Designing a nanobody against a bacterial acylphosphatase

The target is a bacterial acylphosphatase, a small enzyme that hydrolyzes acyl phosphates. The site combines a helical surface, bearing charged and hydrophobic side chains, with neighboring loops that present backbone groups and a tryptophan. All structures and binding effects described here are computed, not measured, and may be mistaken.

Target sequence: MKERWRFLIEGSVQGVGFRNSCRRRALDLGLCGWVRNLKDGVVEIQAEGDELALNELRLWCERGPSAATVKRVLLSKIPVTGNDWFDVRT

Starting nanobody sequence: QVQLVESGGGLVQAGGSLRLSCAASRRGLSVIVAAWFRQAPGKEREFVAKILARNGATTYGDSVKGRFTISRDNAEYLVYLQMDSLKPEDTAVYYCAAFARDLLRPGSEYQDYWGQGTQVTVSS

The two are predicted to dock like this:
């Protein structure tokens, strides 16, 4: 069963390789969706796939890449879209 | 520059079968996920199937589930697509894709690789 989750990642999370590391992790977990930087310094992720894989991505997001300082991960469920690759958006 | 190259496309009658293969232009790719996409004229590119290198898990687009099988062989090809019970609606250019890293290039990062596509035409 597919679900889609929206993540808002707060902290020192831009300019530290977060988007590329997130994409690598998501694709390894078989998730689709995308990750992008928001203008307020937040990183937004939408990821779609199996609930166990989504939870693994959530756990990774609590730490992020080594250069990041993650202060908060805000999570919400949103409708599935059927997108089947994982991209970095600008 | 590593390139992905598809083969096995062609003309086939409805109800028939084809097997597509995708190879890298040289060795050294460490693959995380490999996939097939297709694009018919005037339509957006459509997901067909993907396979995770880590555990072999597969995912299929709804329109091909039960008819197509994605598989991986680490020997010569990155990925195969077995297409059975073909329909005229399966007519498209089929693209191989992989998220991978080139281990033979120092400092390389994981990135997308795409083939140039192979035509599959299913006649009624």
């Amino acid at each position: 069963m597919k679900e889609r989750w929206r993540f808002l990642i707060e902290g020192s999370v831009q300019g530290v390789g977060f988007r590329n590391s997130c994409r690598r992790r998501a694709l390894d977990l078989g998730l689709c969706g995308w990750v992008r930087n928001l203008k307020d310094g937040v990183v937004e992720i939408q990821a779609e796939g199996d609930e166990l894989a989504l939870n693994e991505l959530r756990l990774w997001c609590e730490r992020g890449p080594s250069a990041a300082t993650v202060k908060r991960v805000l999570l919400s469920k949103i409708p599935v879209t059927g997108n089947d690759w994982f991209d970095v958006r600008t | 520059q590593v390139q992905l190259v598809e083969s096995g496309g062609g003309l086939v009658q409805a109800g028939g079968s084809l097997r597509l293969s995708c190879a890298a232009s040289r060795r050294g790719l460490s693959v995380i996920v490999a996939a097939w996409f297709r694009q018919a004229p005037g339509k957006e590119r459509e997901f067909v199937a993907k396979i995770l290198a880590r555990n072999g898990a597969t995912t299929y687009g709804d329109s091909v589930k039960g008819r197509f099988t994605i598989s991986r062989d680490n020997a010569e090809y990155l990925v195969y697509l077995q297409m059975d019970s073909l329909k005229p609606e399966d007519t498209a250019v089929y693209y191989c894709a992989a998220f991978a890293r080139d281990l033979l290039r120092p400092g390389s990062e994981y990135q997308d690789y795409w083939g140039q596509g192979t035509q599959v035409t299913v006649s009624s």

Residues are numbered sequentially along each chain, without an antibody numbering scheme. The target's helix contributes Asn20, Arg23, Arg24, Leu27, Asp28 and Leu29, and its loops contribute Gly30, Leu31, Cys32, Asp84, Trp85 and Asp87. The nanobody meets them with its three binding loops, CDR1, CDR2 and CDR3, and part of its framework. Each variant is built on the working design, the best so far, and compared with it.

The first variant has leucine in place of Ile32, histidine in place of Thr59, glycine in place of Arg101 and tryptophan in place of Tyr110. Together these edits probably improve binding. In CDR1, Leu32 keeps isoleucine's contacts with the target's Arg24 and Asp28 but loses Leu27. In CDR3, Trp110 rests against Arg24 as tyrosine does, and its broader ring may suit the flat, charged end of arginine. Positions 59 and 101 make no lasting contact before or after. No single edit can be credited, and all four enter the working design.

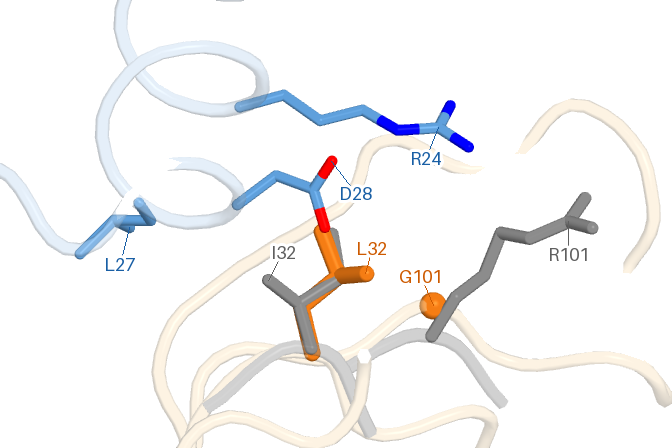
Leucine in place of Ile32 and glycine in place of Arg101, with old side chains gray, new ones orange, and the target's Arg24, Leu27 and Asp28 blue. Only one of the repeated predictions is pictured each time, with dashes for its possible hydrogen bonds; the text counts only contacts that most of the models share.

Next come arginine in place of the nanobody's Ser30 and tyrosine in place of Phe99. Of this variant and the working design, the better predicted binder is the variant. Position 30, in CDR1, has no steady contact in either form. Tyr99, in CDR3, lies against the target's Arg23, Arg24 and Leu27, just as phenylalanine does. Its hydroxyl may suit these partly polar surroundings, but the contacts do not explain the gain. Both edits are kept.

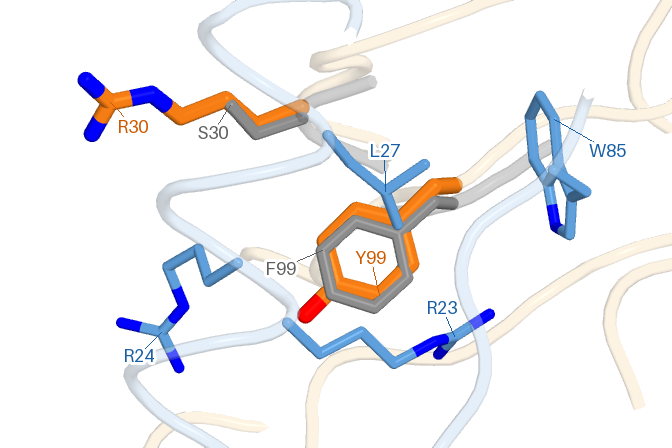
Tyrosine in place of Phe99 and arginine in place of Ser30, with the target's Arg23, Arg24, Leu27 and Trp85.

Another variant combines valine in place of Leu32, histidine in place of Leu52, tryptophan in place of Tyr99 and valine in place of Asp112. Its computed binding is far worse, and no reliable arrangement of the complex emerges. In the working design, Leu52 of CDR2 covers the target's Gly30, while Asp112 of CDR3 forms a salt bridge with Arg23 and a hydrogen bond with Trp85. A valine side chain can make neither bond, and tryptophan may crowd the helix, but the causes cannot be separated. The edits are dropped.

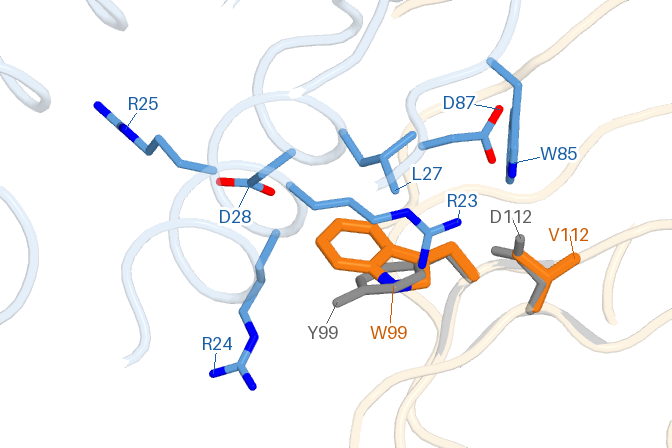
Tryptophan in place of Tyr99 and valine in place of Asp112, laid onto the earlier design's pose, with target residues including Arg23, Arg24, Leu27 and Trp85.

With isoleucine in place of Lys50, in CDR2, the nanobody behaves in the model as a severely compromised binder. Lysine donates a hydrogen bond to the backbone of the target's Gly30. Isoleucine has no side-chain donor and settles against Trp85 instead. The nanobody's Phe47, His59 and Ala97 pick up contacts, but Asp112 loses its hydrogen bond to Trp85. The new contacts apparently cannot repay the lost bonds, and Lys50 stays.

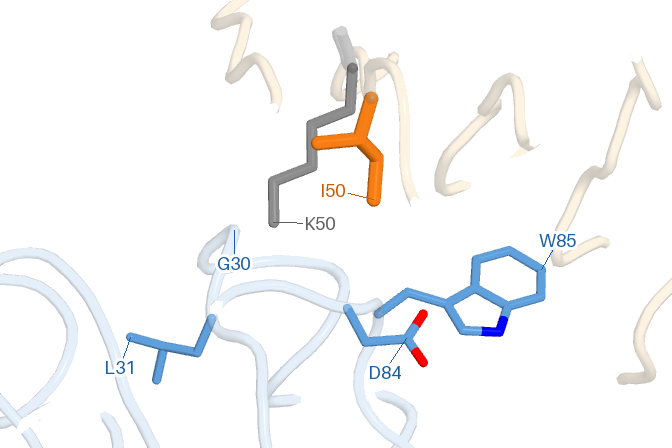
Isoleucine in place of Lys50, with the target's Gly30, Leu31, Asp84 and Trp85.

In silico, alanine in place of Leu32 together with aspartate in place of Glu109 should lower affinity sharply. Alanine no longer reaches the target's Arg24 and only grazes Asp28. In CDR3, Glu109 just brushes Asn20, and the shorter aspartate has no steady partner. Lost packing against the helix is a plausible cause, although the edits are not tested apart. Neither is kept.

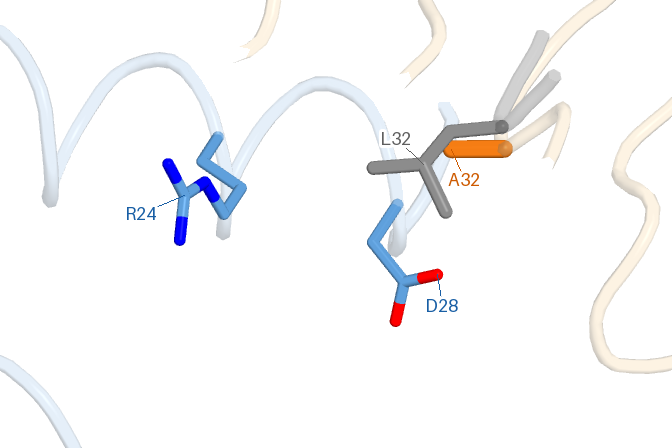
Alanine in place of Leu32, with the target's Arg24 and Asp28.

With isoleucine in place of Leu32 and phenylalanine in place of Tyr99, two reversions to the starting residues, the complex is predicted to weaken. Isoleucine touches the target's Leu27 and Asp28 as well as Arg24, and phenylalanine has the same partners as tyrosine, so the contacts do not account for the loss. At least one of Leu32 and Tyr99 evidently contributes, and both remain.

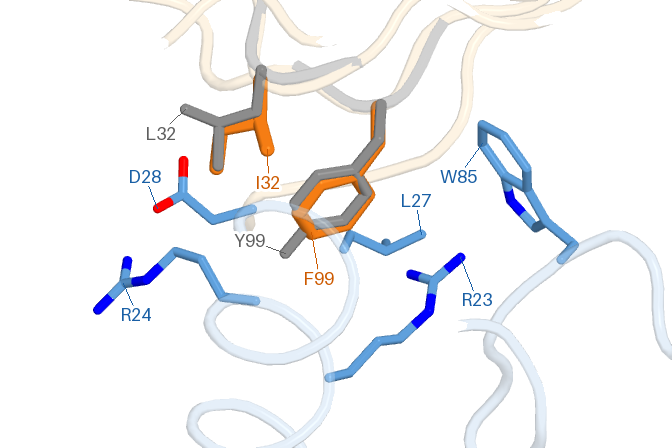
Phenylalanine in place of Tyr99 and isoleucine in place of Leu32, with the target's Arg23, Arg24, Leu27, Asp28 and Trp85.

Aspartate in place of Trp110 probably impairs binding. It exchanges ring packing against the target's Arg24 for a salt bridge with the same residue. Opposite charges attract, but each must shed water to pair, so a surface salt bridge often yields little. A large ring covering the arginine seems to be worth more here, and tryptophan is retained.

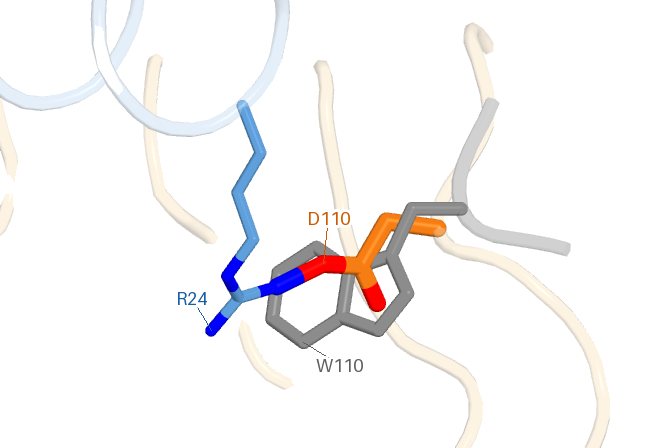
Aspartate in place of Trp110, with the target's Arg24.

Between the working design and a variant with threonine in place of His59, the better predicted binder is the working design. Neither residue at this CDR2 position holds a contact with the target, so the effect may be indirect. Because this reverses one of the first edits on its own, it supports keeping histidine.

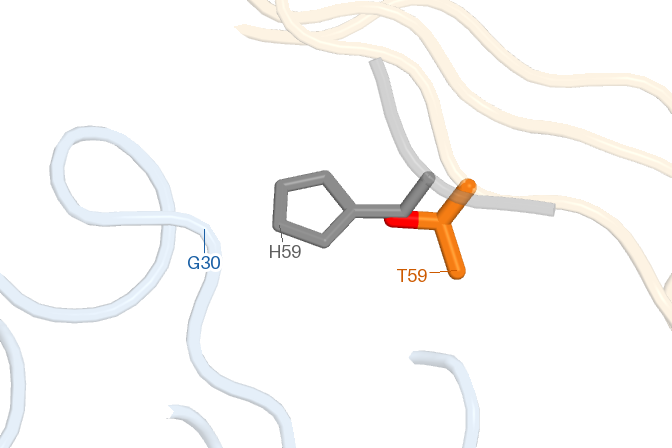
Threonine in place of His59, with the target's Gly30.

The following variant carries arginine in place of Ala98 and glutamine in place of Asp112, both in CDR3. Its computed binding is much worse. Alanine lightly touches the target's Trp85, whereas arginine finds no steady partner. Glutamine hydrogen-bonds to Arg23 and Trp85 and removes a like-charge approach to Asp87, but it gives up the salt bridge. Elsewhere, the nanobody's Lys50 leaves the backbone of the target's Gly30 for that of Asp84. The lost charge pair or the bulk of arginine could be responsible, and both edits are discarded.

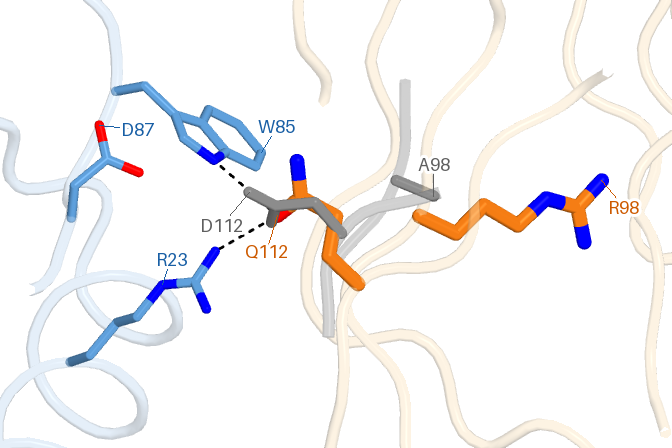
Glutamine in place of Asp112 and arginine in place of Ala98, with the target's Arg23, Trp85 and Asp87.

The variant with aspartate in place of Tyr99 behaves as a far poorer binder in the calculation, which cannot place it on the target with confidence. An acid might seem a good partner for the target's Arg23 and Arg24, but tyrosine also covers Leu27. This single edit suggests that the position needs a broad, largely nonpolar surface, which a short, charged side chain cannot supply. Tyr99 stays.

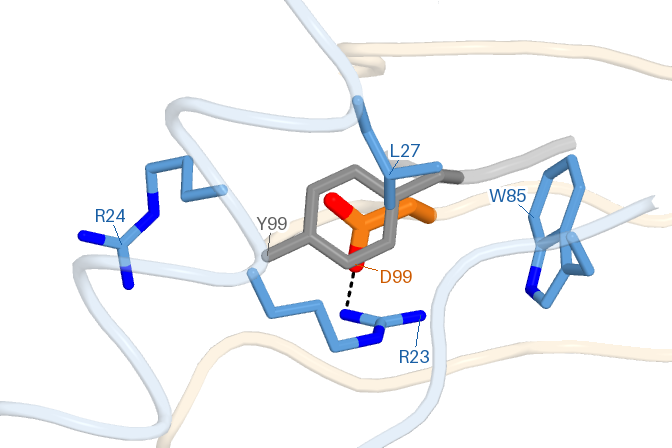
Aspartate in place of Tyr99, with the target's Arg23, Arg24, Leu27 and Trp85.

In silico, lysine in place of Gln111 should raise affinity. This CDR3 position lies between Trp110 and Asp112 but has no persistent contact with the target in either form. An effect on loop shape or longer-range electrostatics is possible, though the contacts offer no explanation. Lys111 joins the working design.

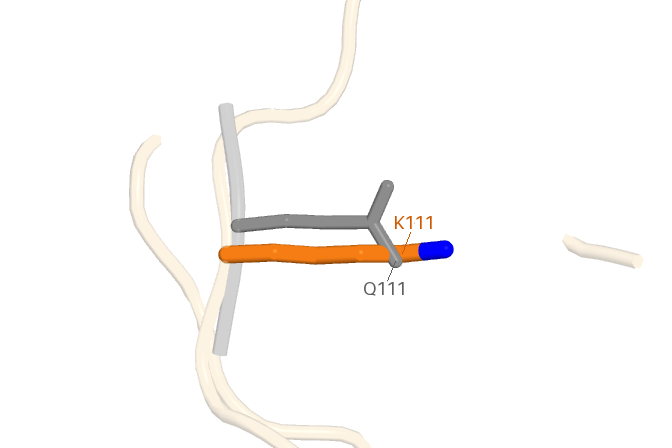
Lysine in place of Gln111, with no target residue close enough to be drawn.

Owing to arginine in place of Leu32 and lysine in place of Tyr99, the modelled complex weakens greatly and has no dependable geometry. The original residues pack along the target's helix, leucine against Arg24 and Asp28, and tyrosine against Arg23, Arg24 and Leu27. The replacements probably bring positive charge close to those arginines while removing nonpolar surface. Neither is adopted.

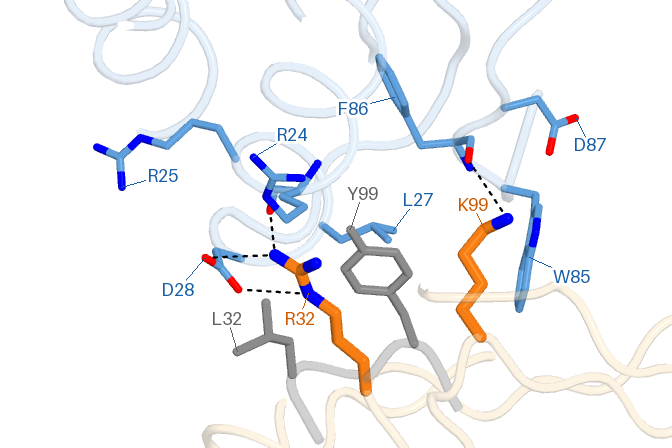
Lysine in place of Tyr99 and arginine in place of Leu32, with target residues including Arg24, Leu27, Asp28 and Trp85.

Aspartate in place of Leu32, isoleucine in place of Val33, histidine in place of Glu109 and glutamine in place of Asp112 together probably impair binding severely. No trustworthy pose is found. Aspartate could be repelled by the target's Asp28, isoleucine could crowd the spot where Val33 of CDR1 meets Leu27 and Trp85, and glutamine cannot form the salt bridge to Arg23. Glu109 has no steady contact to lose. The cause remains unresolved, and the working design is unchanged.

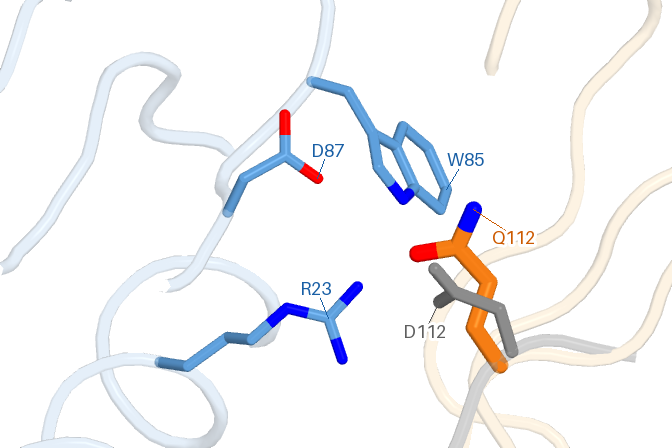
Glutamine in place of Asp112, laid onto the earlier design's pose, with the target's Arg23, Trp85 and Asp87.

Of the working design and a variant with tyrosine in place of Lys50, the working design is by far the better predicted binder. Yet tyrosine packs against the target's Leu27, Gly30 and Trp85 and hydrogen-bonds to the backbone of Gly30 and Leu31, while the nanobody's Arg54 gains a salt bridge to Asp28. In exchange, Leu52 shifts from Gly30 to Asp28, and Asp112 loses its hydrogen bond to Trp85. Isoleucine at position 50 costs that same bond, so both replacements may disturb the fit around Trp85, and both lack lysine's charge. Lysine is kept, since a richer set of contacts need not mean a better fit.

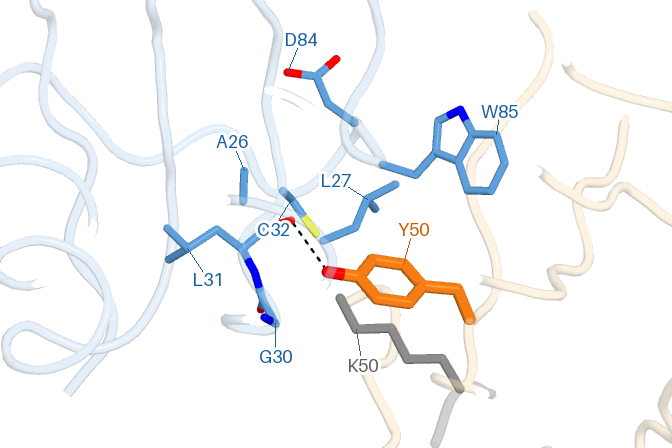
Tyrosine in place of Lys50, with target residues including Leu27, Gly30, Leu31 and Trp85.

With tyrosine in place of Leu52 and alanine in place of Tyr99, computed binding is far worse, and the nanobody's placement becomes uncertain. Alanine is too small to cover the target's Arg23, Arg24 and Leu27, which fits the result with aspartate at that position. The larger residue at position 52 may also fit poorly over the target's Gly30, but its share is unknown. Both edits are set aside.

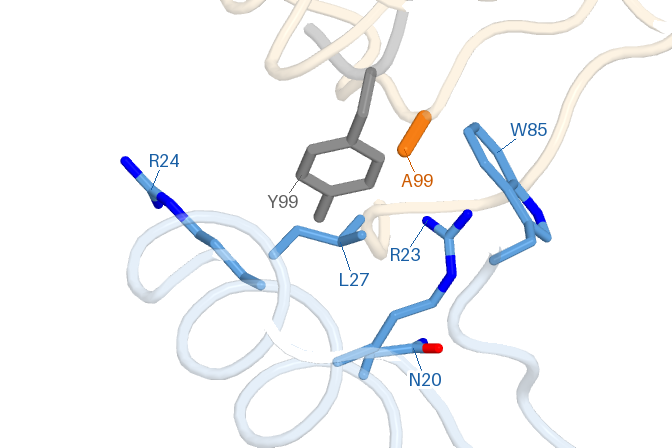
Alanine in place of Tyr99, with the target's Asn20, Arg23, Arg24, Leu27 and Trp85.

The variant with leucine in place of Arg54, in CDR2, behaves in the model as a badly compromised binder, without a well-defined pose. Arginine donates a hydrogen bond to the backbone of the target's Asp28, near the end of the helix, where exposed carbonyl groups favor positively charged donors. Leucine offers neither a donor nor a charge, which probably explains the loss. Arg54 stays.

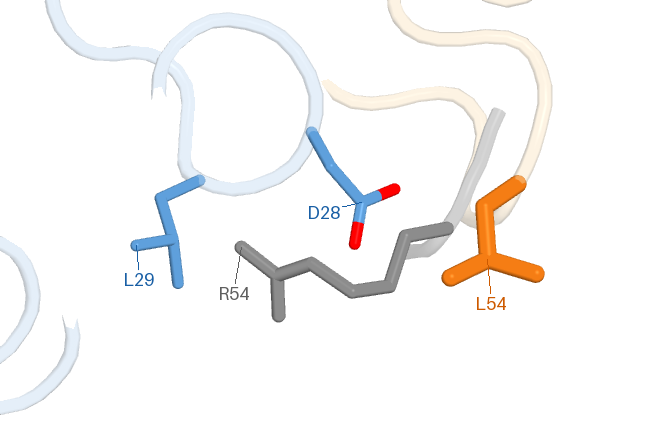
Leucine in place of Arg54, with the target's Asp28 and Leu29.

The best design overall is therefore the working design that includes Lys111. It differs from the start by Arg30, Leu32, His59, Tyr99, Gly101, Trp110 and Lys111. It is predicted to bind far better than the starting nanobody, and its interface is modelled with confidence.

Final nanobody sequence: QVQLVESGGGLVQAGGSLRLSCAASRRGLRVLVAAWFRQAPGKEREFVAKILARNGATHYGDSVKGRFTISRDNAEYLVYLQMDSLKPEDTAVYYCAAYAGDLLRPGSEWKDYWGQGTQVTVSS

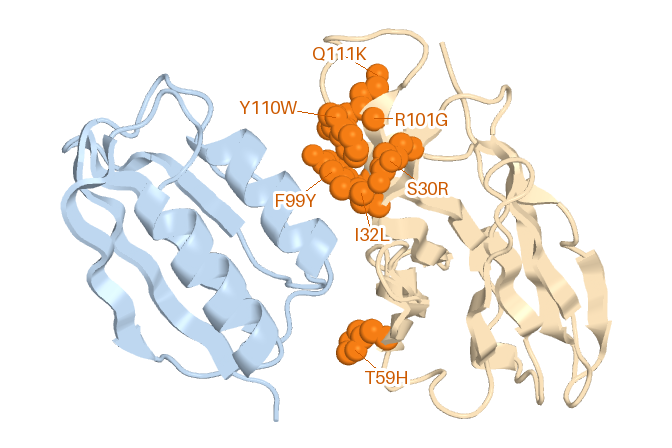
The whole final complex, with the target pale blue, the nanobody pale orange and the side chains that differ from the start as orange spheres.

Against the target's helix, the predictions favor broad, uncharged side chains: an aromatic ring at nanobody position 99 over Arg23, Arg24 and Leu27, tryptophan at 110 against Arg24, and leucine at 32 beside Arg24 and Asp28. Where the helix ends, they favor long, positively charged donors, with Lys50 and Arg54 bonding to the backbone of the target's Gly30 and Asp28, and Leu52 packed alongside. The nanobody's Val33, Ala35 and Phe37 meet the target's Trp85 and Phe47 meets Asp84, while Asp112 links Arg23 to Trp85; the individual worth of these residues, like that of Leu32 and Leu52, is not isolated. His59 and Lys111 are favored without steady contacts. The predictions disfavor trading the rings at 99 and 110 for acids, placing small or charged residues at 32 and 99, and replacing Lys50 or Arg54 with hydrophobic side chains, even when the replacement adds contacts.